# Minibinder variants against a Spirochaetales 2Fe-2S domain protein

The target is a 2Fe-2S iron-sulfur cluster binding domain-containing protein from a Spirochaetales bacterium.

Target sequence: MIITLDLNGKEETLDIDPSLRLIHLLRNTFGLLGTKEGCLHGHCGYCLVFLNDQLVLSCLTPAFSTHRGKVVTIEGFRGTPEYYDIEKGFLEVQYTPCGFCASARVLLTHAILQETLHPTEQMIRKRFTAILCRCTDPSRLVAGVQRAAAIRRHRQHAV

Starting binder: FNYFEIIRKIREKSNKEEYLLYVIAFRLHMFAVEFRKMEAEGFDAEVVEEVAKNIEKIKKKIKKLLKNKNLSDSARQRVRSYLAAA

Modelled complex:
Amino acid sequence: MIITLDLNGKEETLDIDPSLRLIHLLRNTFGLLGTKEGCLHGHCGYCLVFLNDQLVLSCLTPAFSTHRGKVVTIEGFRGTPEYYDIEKGFLEVQYTPCGFCASARVLLTHAILQETLHPTEQMIRKRFTAILCRCTDPSRLVAGVQRAAAIRRHRQHAV
Amino acid sequence: FNYFEIIRKIREKSNKEEYLLYVIAFRLHMFAVEFRKMEAEGFDAEVVEEVAKNIEKIKKKIKKLLKNKNLSDSARQRVRSYLAAA
């Protein structure tokens, strides 16, 4: 089937198998390896991407759902002011997620900050149950997300 | 659409075999939802039929897996609701 999508700001048109999952389109067809393969069953959350400005599990999403849509992976999110808010916030609290979950945690942080620039500890902890990785100190994660929120508030309002 | 909360709740209430069957059934549900959008958008009949054939293959796999005697009644009922919605 022929699909057309905006992938990280670039229009792409290609013929795909109707059974293709979004994670395999990104990794195998486009070589976008920042979207990590984990459980492939929605358990670990490593495969998170944005589809039409909504956070989705690419391992559970049909590739054809991207037709006439917009996909943003970690590769496309890098270089944005919103990415640097999060990177700086994590760095300032010495939070370093592992290479398997890092992309997903950055994108989930951005999804939280799109909803509110005043995320509570309870909200952050609840939302991050979507990502199962033992590499992280939950207290540093919370501090990092809240610091990223503060940096983004400062950048958007200059007050 | 908050399927993260749905997946989390099922993960808490299921053994490994039930969870894997649910994930396959949930993936079918996602494909069926997106397939209905394709029909409404006027895709070529050949493309629509190819997607429909793939959905039917997944349904048959789920029906075969539902014959597994190690599944709880609640897991069977939950998976059957996804089959009916697809």

All structures and binding effects described here are computed predictions, not measurements.

## 1. F4Y, R11Y, E34G

In the binder's first helix, Phe4 lies against target Leu48, Val56, Leu57 and Ala130, and Arg11 against target His43 and Leu132. Glu34, in the second helix, meets target Pro62 and Phe64 and hydrogen-bonds to Ser65.

Together the swaps are computed to be neutral, so the starting design remains the incumbent. Tyr4 keeps most of its hydrophobic contacts and adds hydrogen bonds to the target backbone at Val56 and Leu57. Tyr11 keeps only target His43, and Gly34 gives up the Ser65 bond. Gains and losses may cancel.

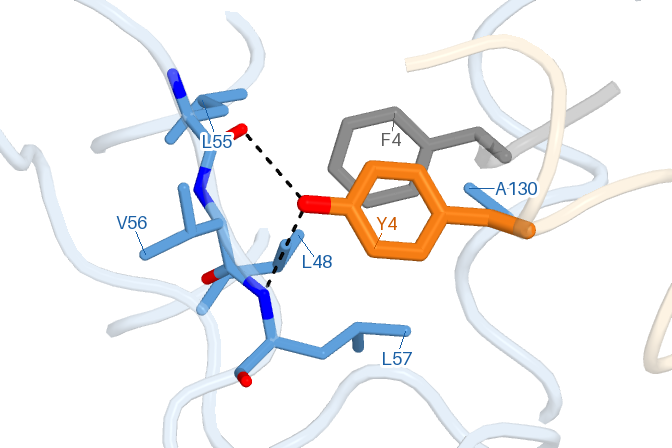
F4Y near target Leu48, Val56, Leu57 and Ala130, with the old side chain gray, the new one orange and target residues blue. Dashes in these pictures mark polar contacts in a single prediction; a bond that most other predictions lack is treated as absent in the text.

## 2. F1Q

Phe1, at the binder's N-terminus, has no lasting contact with the target. With glutamine there, predicted binding is essentially unchanged, and the incumbent stays. Gln1 only grazes target Gln54, so this position probably contributes little.

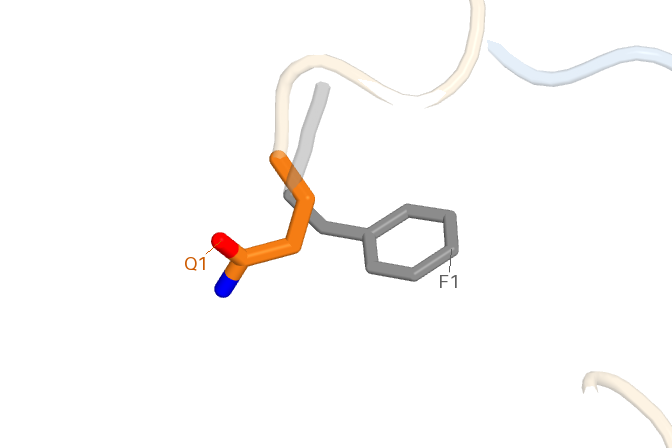
F1Q, with no target residue near enough to draw.

## 3. R11S

This swap shortens binder Arg11, which reaches target His43 and Leu132. The variant is expected to bind about as well as the incumbent and is not kept. Ser11 makes no steady contact, while binder Phe31 picks up target Arg21. The arginine's contacts appear dispensable in this background.

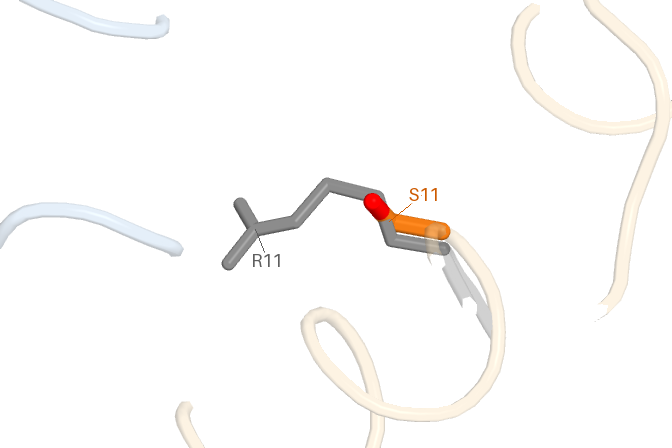
R11S, with the old binder laid onto the new pose and no target residue near enough to draw.

## 4. F1Q, M30H, M38L

Binder Phe1 is free of the target. In the second helix, Met30 brushes target Leu60, and Met38 rests on target Met1 and Phe64.

The combination is computed to be favorable and becomes the incumbent. His30 settles against target Pro62, Leu38 retains target Phe64, and Gln1 stays unengaged. Since F1Q alone was neutral, the helix swaps are the likelier source. A ring against proline and a less flexible hydrophobe against phenylalanine could each help.

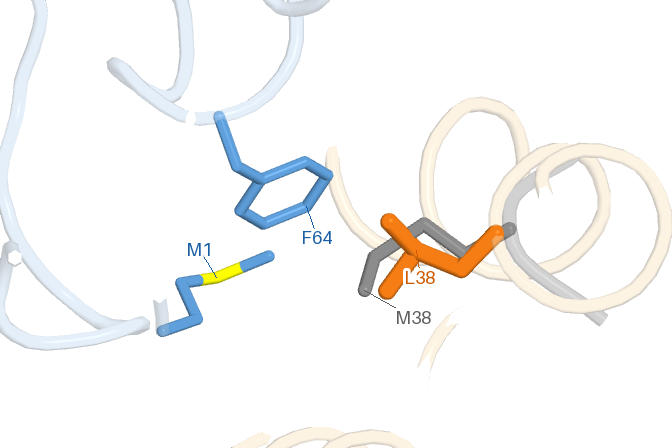
M38L beside target Met1 and Phe64.

## 5. Y19N, E34G, F43Y

Binder Tyr19, in the second helix, hydrogen-bonds to the backbone of target His41 and His43. Glu34 bonds to target Ser65, and the binder's loop residue Phe43 contacts target Met1 and His67.

A weaker binder is expected, and the incumbent stands. The variant cannot be placed reliably, so its contacts are unknown. Asparagine may be too short to replace the tyrosine's bonds, but no single swap can be blamed.

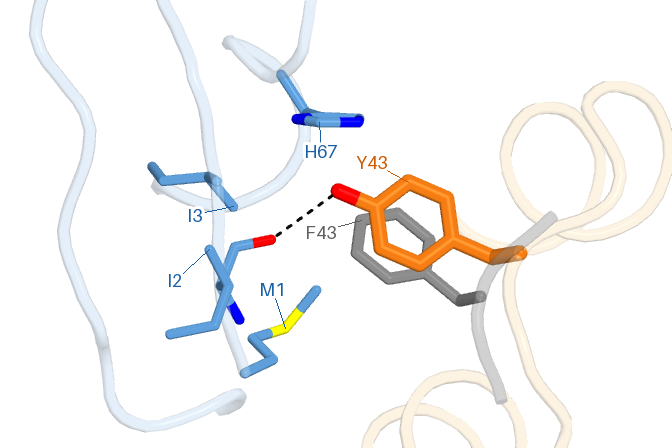
F43Y near target Met1, Ile2, Ile3 and His67.

## 6. E34R

This swap reverses the charge of binder Glu34, which lies along target Pro62 and Phe64 and hydrogen-bonds to Ser65. It is computed to be unfavorable and is dropped.

No dependable pose emerges. Because glycine was tolerated here in variant 1, losing the hydrogen bond may not be the whole explanation. Arginine's bulk or positive charge probably suits this site poorly.

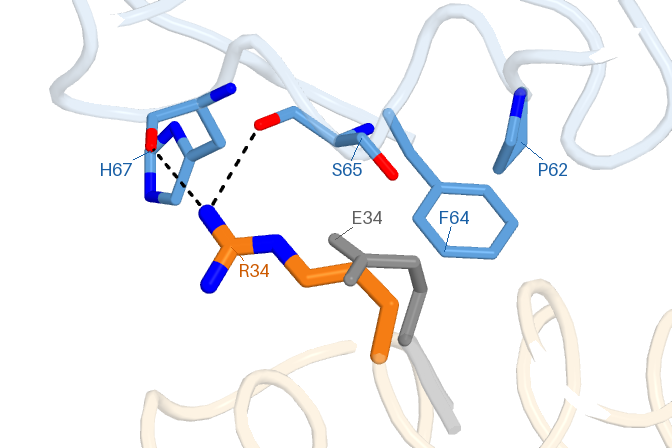
E34R near target Pro62, Phe64, Ser65 and His67.

## 7. N54H

Asn54, in the binder's third helix, only skims target Ser19. Histidine makes no appreciable difference to predicted binding, and the incumbent is retained. The larger side chain does reach target Ser19, but binder Tyr3 loses target Val56, perhaps offsetting the gain.

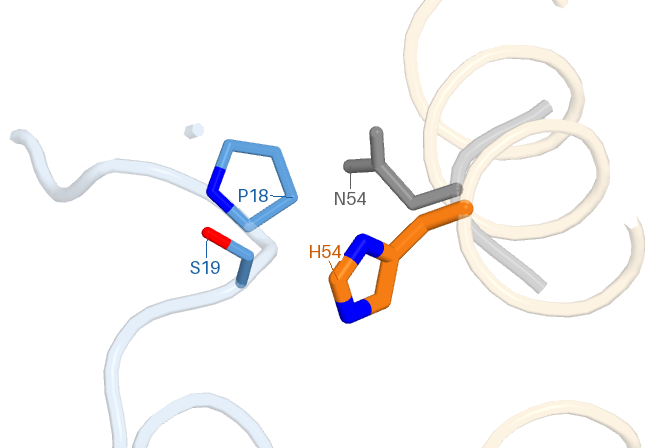
N54H beside target Pro18 and Ser19.

## 8. F4M, V23H, F43M

Three hydrophobic binder residues change. Phe4 covers target Leu48, Leu57 and Ala130, Val23 in the second helix meets target His41, and Phe43 touches target Met1 and His67.

The set is computed to be strongly unfavorable and is discarded. Its binding position is uncertain. Losing the ring at binder position 4 or crowding target His41 with another histidine could be costly, though neither is tested alone.

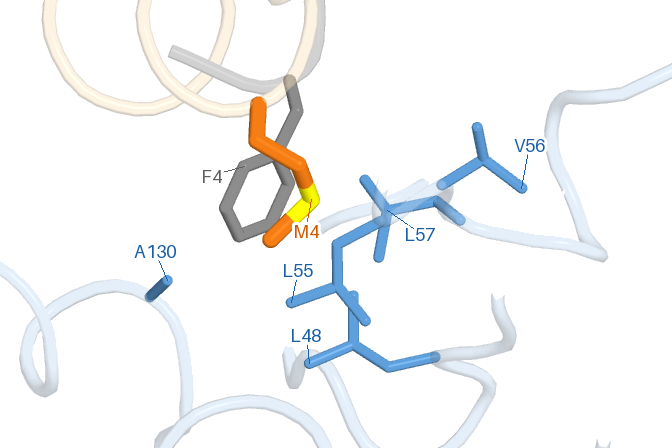
F4M among target Leu48, Leu55, Val56, Leu57 and Ala130.

## 9. Q1R, L20Q, F31L

Binder Gln1 has no steady partner. In the second helix, Leu20 leans on target His41 and Phe31 on target Pro62 and Phe64.

This variant is expected to be a weaker binder, leaving the incumbent in place. The model offers no trustworthy arrangement. Making position 20 polar and removing the ring at 31 might each erode nonpolar packing.

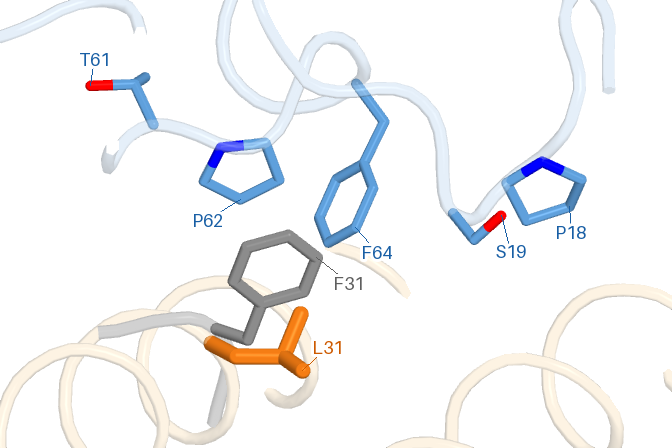
F31L near target Pro18, Ser19, Pro62 and Phe64.

## 10. R27E, L38V, F43A

Binder Arg27, in the second helix, touches target Leu60 and sits close to the like-charged target Arg21. Leu38 contacts target Phe64, and Phe43 contacts target Met1 and His67.

A much weaker binder is expected, and the swaps are set aside. Glutamate might seem a natural partner for target Arg21, but the pose is too uncertain to show any pairing. All three side chains shrink, so lost packing could outweigh any electrostatic benefit.

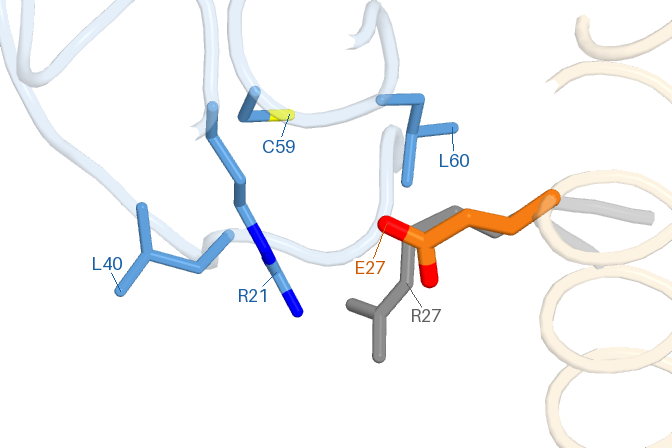
R27E near target Arg21, Leu40, Cys59 and Leu60.

## 11. F4Y, R8M

Binder Phe4 sits on target Leu48, Leu57 and Ala130. One helical turn along, Arg8 lightly touches target Lys126, Arg127, Thr129 and Ala130.

The pair is computed to be unfavorable, so the incumbent holds. With no reliable pose, contacts cannot explain the result. Tyr4 was tolerated in variant 1, which leaves R8M, the pairing or the changed background as possible causes.

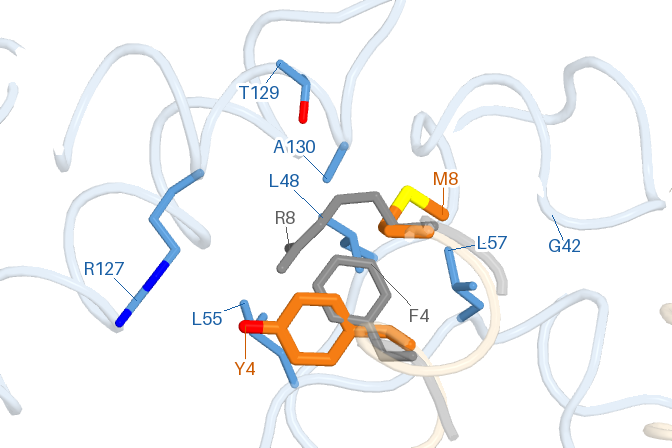
F4Y and R8M near target Leu48, Leu57, Arg127, Thr129 and Ala130.

## 12. R8L, E34F, E50L

Three charged binder residues become hydrophobic. Arg8 skirts the target around Ala130, and Glu34 bonds to target Ser65. Glu50, in the third helix, contacts target Pro18 near the like-charged Asp17.

The result is expected to be a weaker binder and is not adopted. Its placement is unresolved. Phenylalanine cannot reproduce the bond to target Ser65 and, like arginine, may be too bulky there, but the other swaps could also contribute.

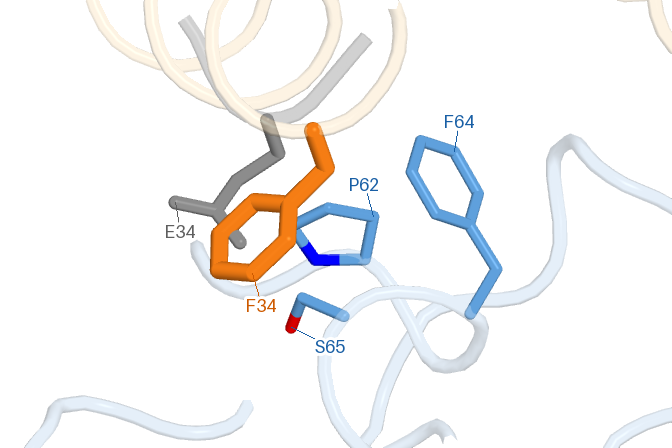
E34F beside target Pro62, Phe64 and Ser65.

## 13. R11V, L20Q

In the incumbent, binder Arg11 hydrogen-bonds to the backbone of target Gly42, His43 and Thr129 and also contacts Leu132. Binder Leu20 rests against target His41.

These swaps are computed to be unfavorable and are not carried forward. No clear binding mode is found. Valine cannot make the arginine's bonds, yet serine was tolerated there earlier. Some suspicion therefore falls on L20Q, which this variant shares with variant 9.

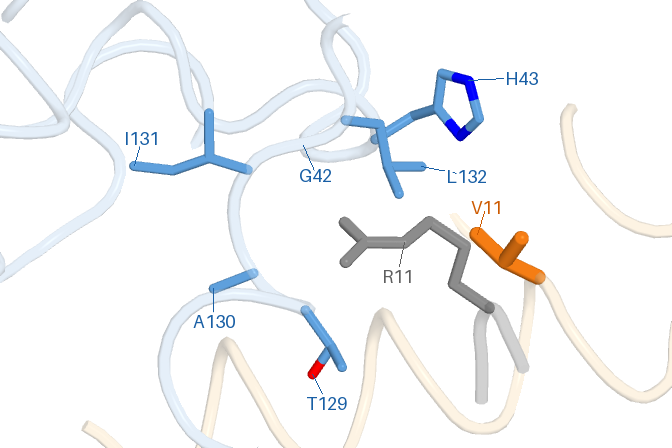
R11V near target Gly42, His43, Thr129 and Leu132.

## 14. F43Q

Phe43, in the loop between the binder's second and third helices, lies against target Met1 and His67. With glutamine in its place, a much stronger binder is expected, and this becomes the incumbent.

Gln43 makes only a glancing contact with target Met1, so the contacts do not explain the gain. A side chain with a polar group may suit this loop better than a wholly nonpolar ring.

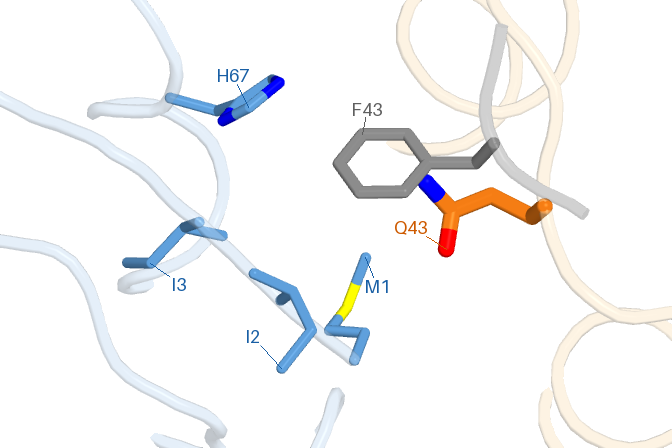
F43Q near target Met1, Ile2, Ile3 and His67.

## 15. F26I, E34D

In the second helix, binder Phe26 has marginal contact with target Leu60, while Glu34 touches target Phe64 and bonds to Ser65.

The pair is computed to be favorable and takes over as the incumbent. Ile26 has no steady target contact, and Asp34 preserves both of the glutamate's interactions. Binder Ile7, Arg11 and His30 gain target Gly42, Ala130 and Thr61 respectively, while binder Tyr3 loses contacts. The smaller side chains may let the helices reseat, though their effects are not separated.

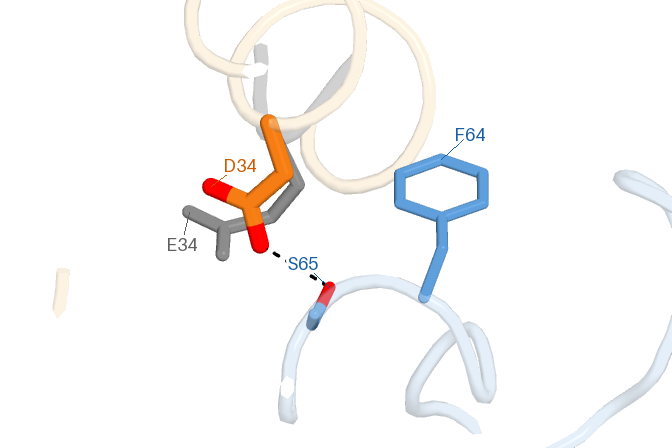
E34D beside target Phe64 and Ser65.

## 16. R8M, Q43Y, N54I

Binder Arg8 now contacts target Ala130, Gln43 grazes target Met1, and Asn54 has no consistent partner.

This variant is expected to be a stronger binder and replaces the incumbent. Met8 keeps target Ala130, and Ile54 reaches target Ser19. Tyr43 lies against target Met1 and Ile2 and hydrogen-bonds to the Ile2 backbone, which phenylalanine's side chain cannot do. Binder Glu41, Val47 and Glu50 also gain contacts, although a few are lost elsewhere.

Fuller coverage near the target's N-terminus plausibly helps, but the credit is shared. Met8 and Tyr43 both appeared in unfavorable variants, so their value may depend on accompanying swaps.

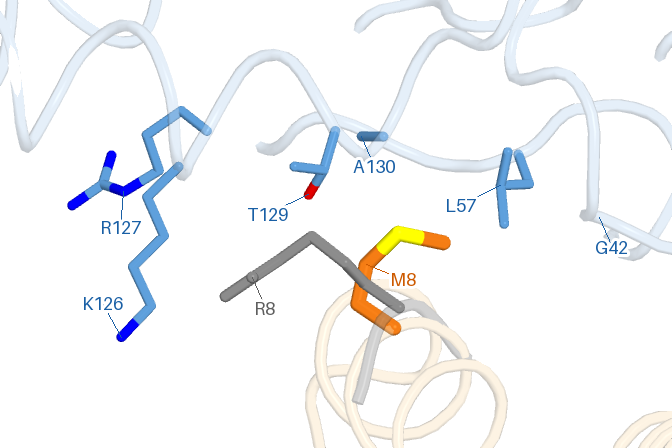
R8M near target Lys126, Arg127, Thr129 and Ala130.

## 17. F4S, F35Y, K63R

Binder Phe4 spans target Leu48, Leu55, Leu57 and Ala130. Phe35, in the second helix, meets target Met1 and Phe64, and Lys63, in the third, has no steady contact.

The combination is computed to be strongly unfavorable, and the incumbent stays. Ser4 only brushes target Ala130, Tyr35 hardly reaches target Phe64, and Arg63 remains unengaged. Lost hydrophobic packing at two separate sites is the likely cause.

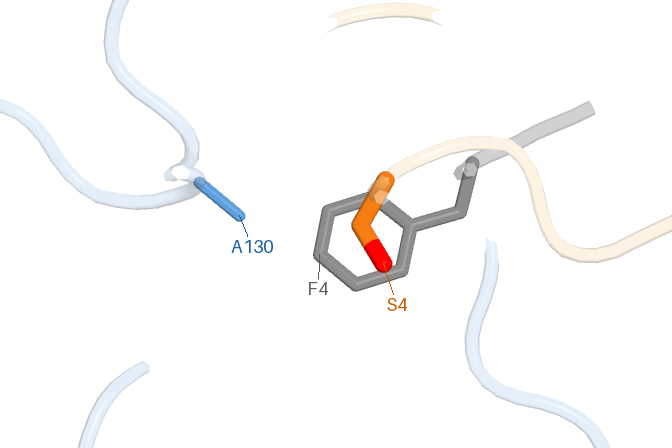
F4S near target Ala130, with the old binder laid onto the new pose.

## The resulting design

Variant 16 is the best overall. It has a confidently modelled interface and is expected to be a much stronger binder than the start. It carries F1Q, R8M, F26I, M30H, E34D, M38L, F43Y and N54I.

Final binder: QNYFEIIMKIREKSNKEEYLLYVIAIRLHHFAVDFRKLEAEGYDAEVVEEVAKIIEKIKKKIKKLLKNKNLSDSARQRVRSYLAAA

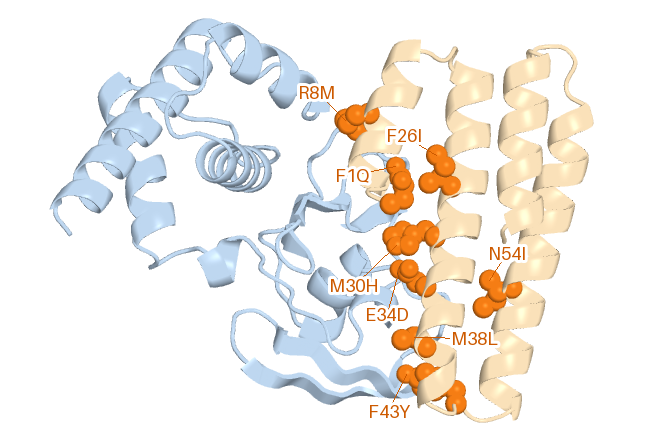
The final complex, with the target pale blue, the binder pale orange and side chains that differ from the start as orange spheres.

## What this target wants

The predictions favor nonpolar packing at both ends of the interface. At one end, binder position 4 appears to need an aromatic ring over the target's Leu48, Leu55 and Leu57, supported by binder Ile7 and Met8. At the other, binder Phe31, Phe35 and Leu38 surround target Phe64, with binder His30 against target Pro62. Between them, binder Tyr19, Leu20 and Val23 gather around target His41, the tyrosine adding backbone hydrogen bonds.

Near target Ser65, the predictions favor a short acidic side chain at binder position 34. At binder position 43, they favor a side chain able to hydrogen-bond: glutamine over phenylalanine, or tyrosine alongside Met8 and Ile54. Binder positions 1 and 11 tolerate some change.

The clearest swap to avoid is arginine at binder position 34. Removing the rings at binder positions 4, 19 or 31, or making 20 or 23 polar, also looks risky, although that evidence comes only from combined swaps.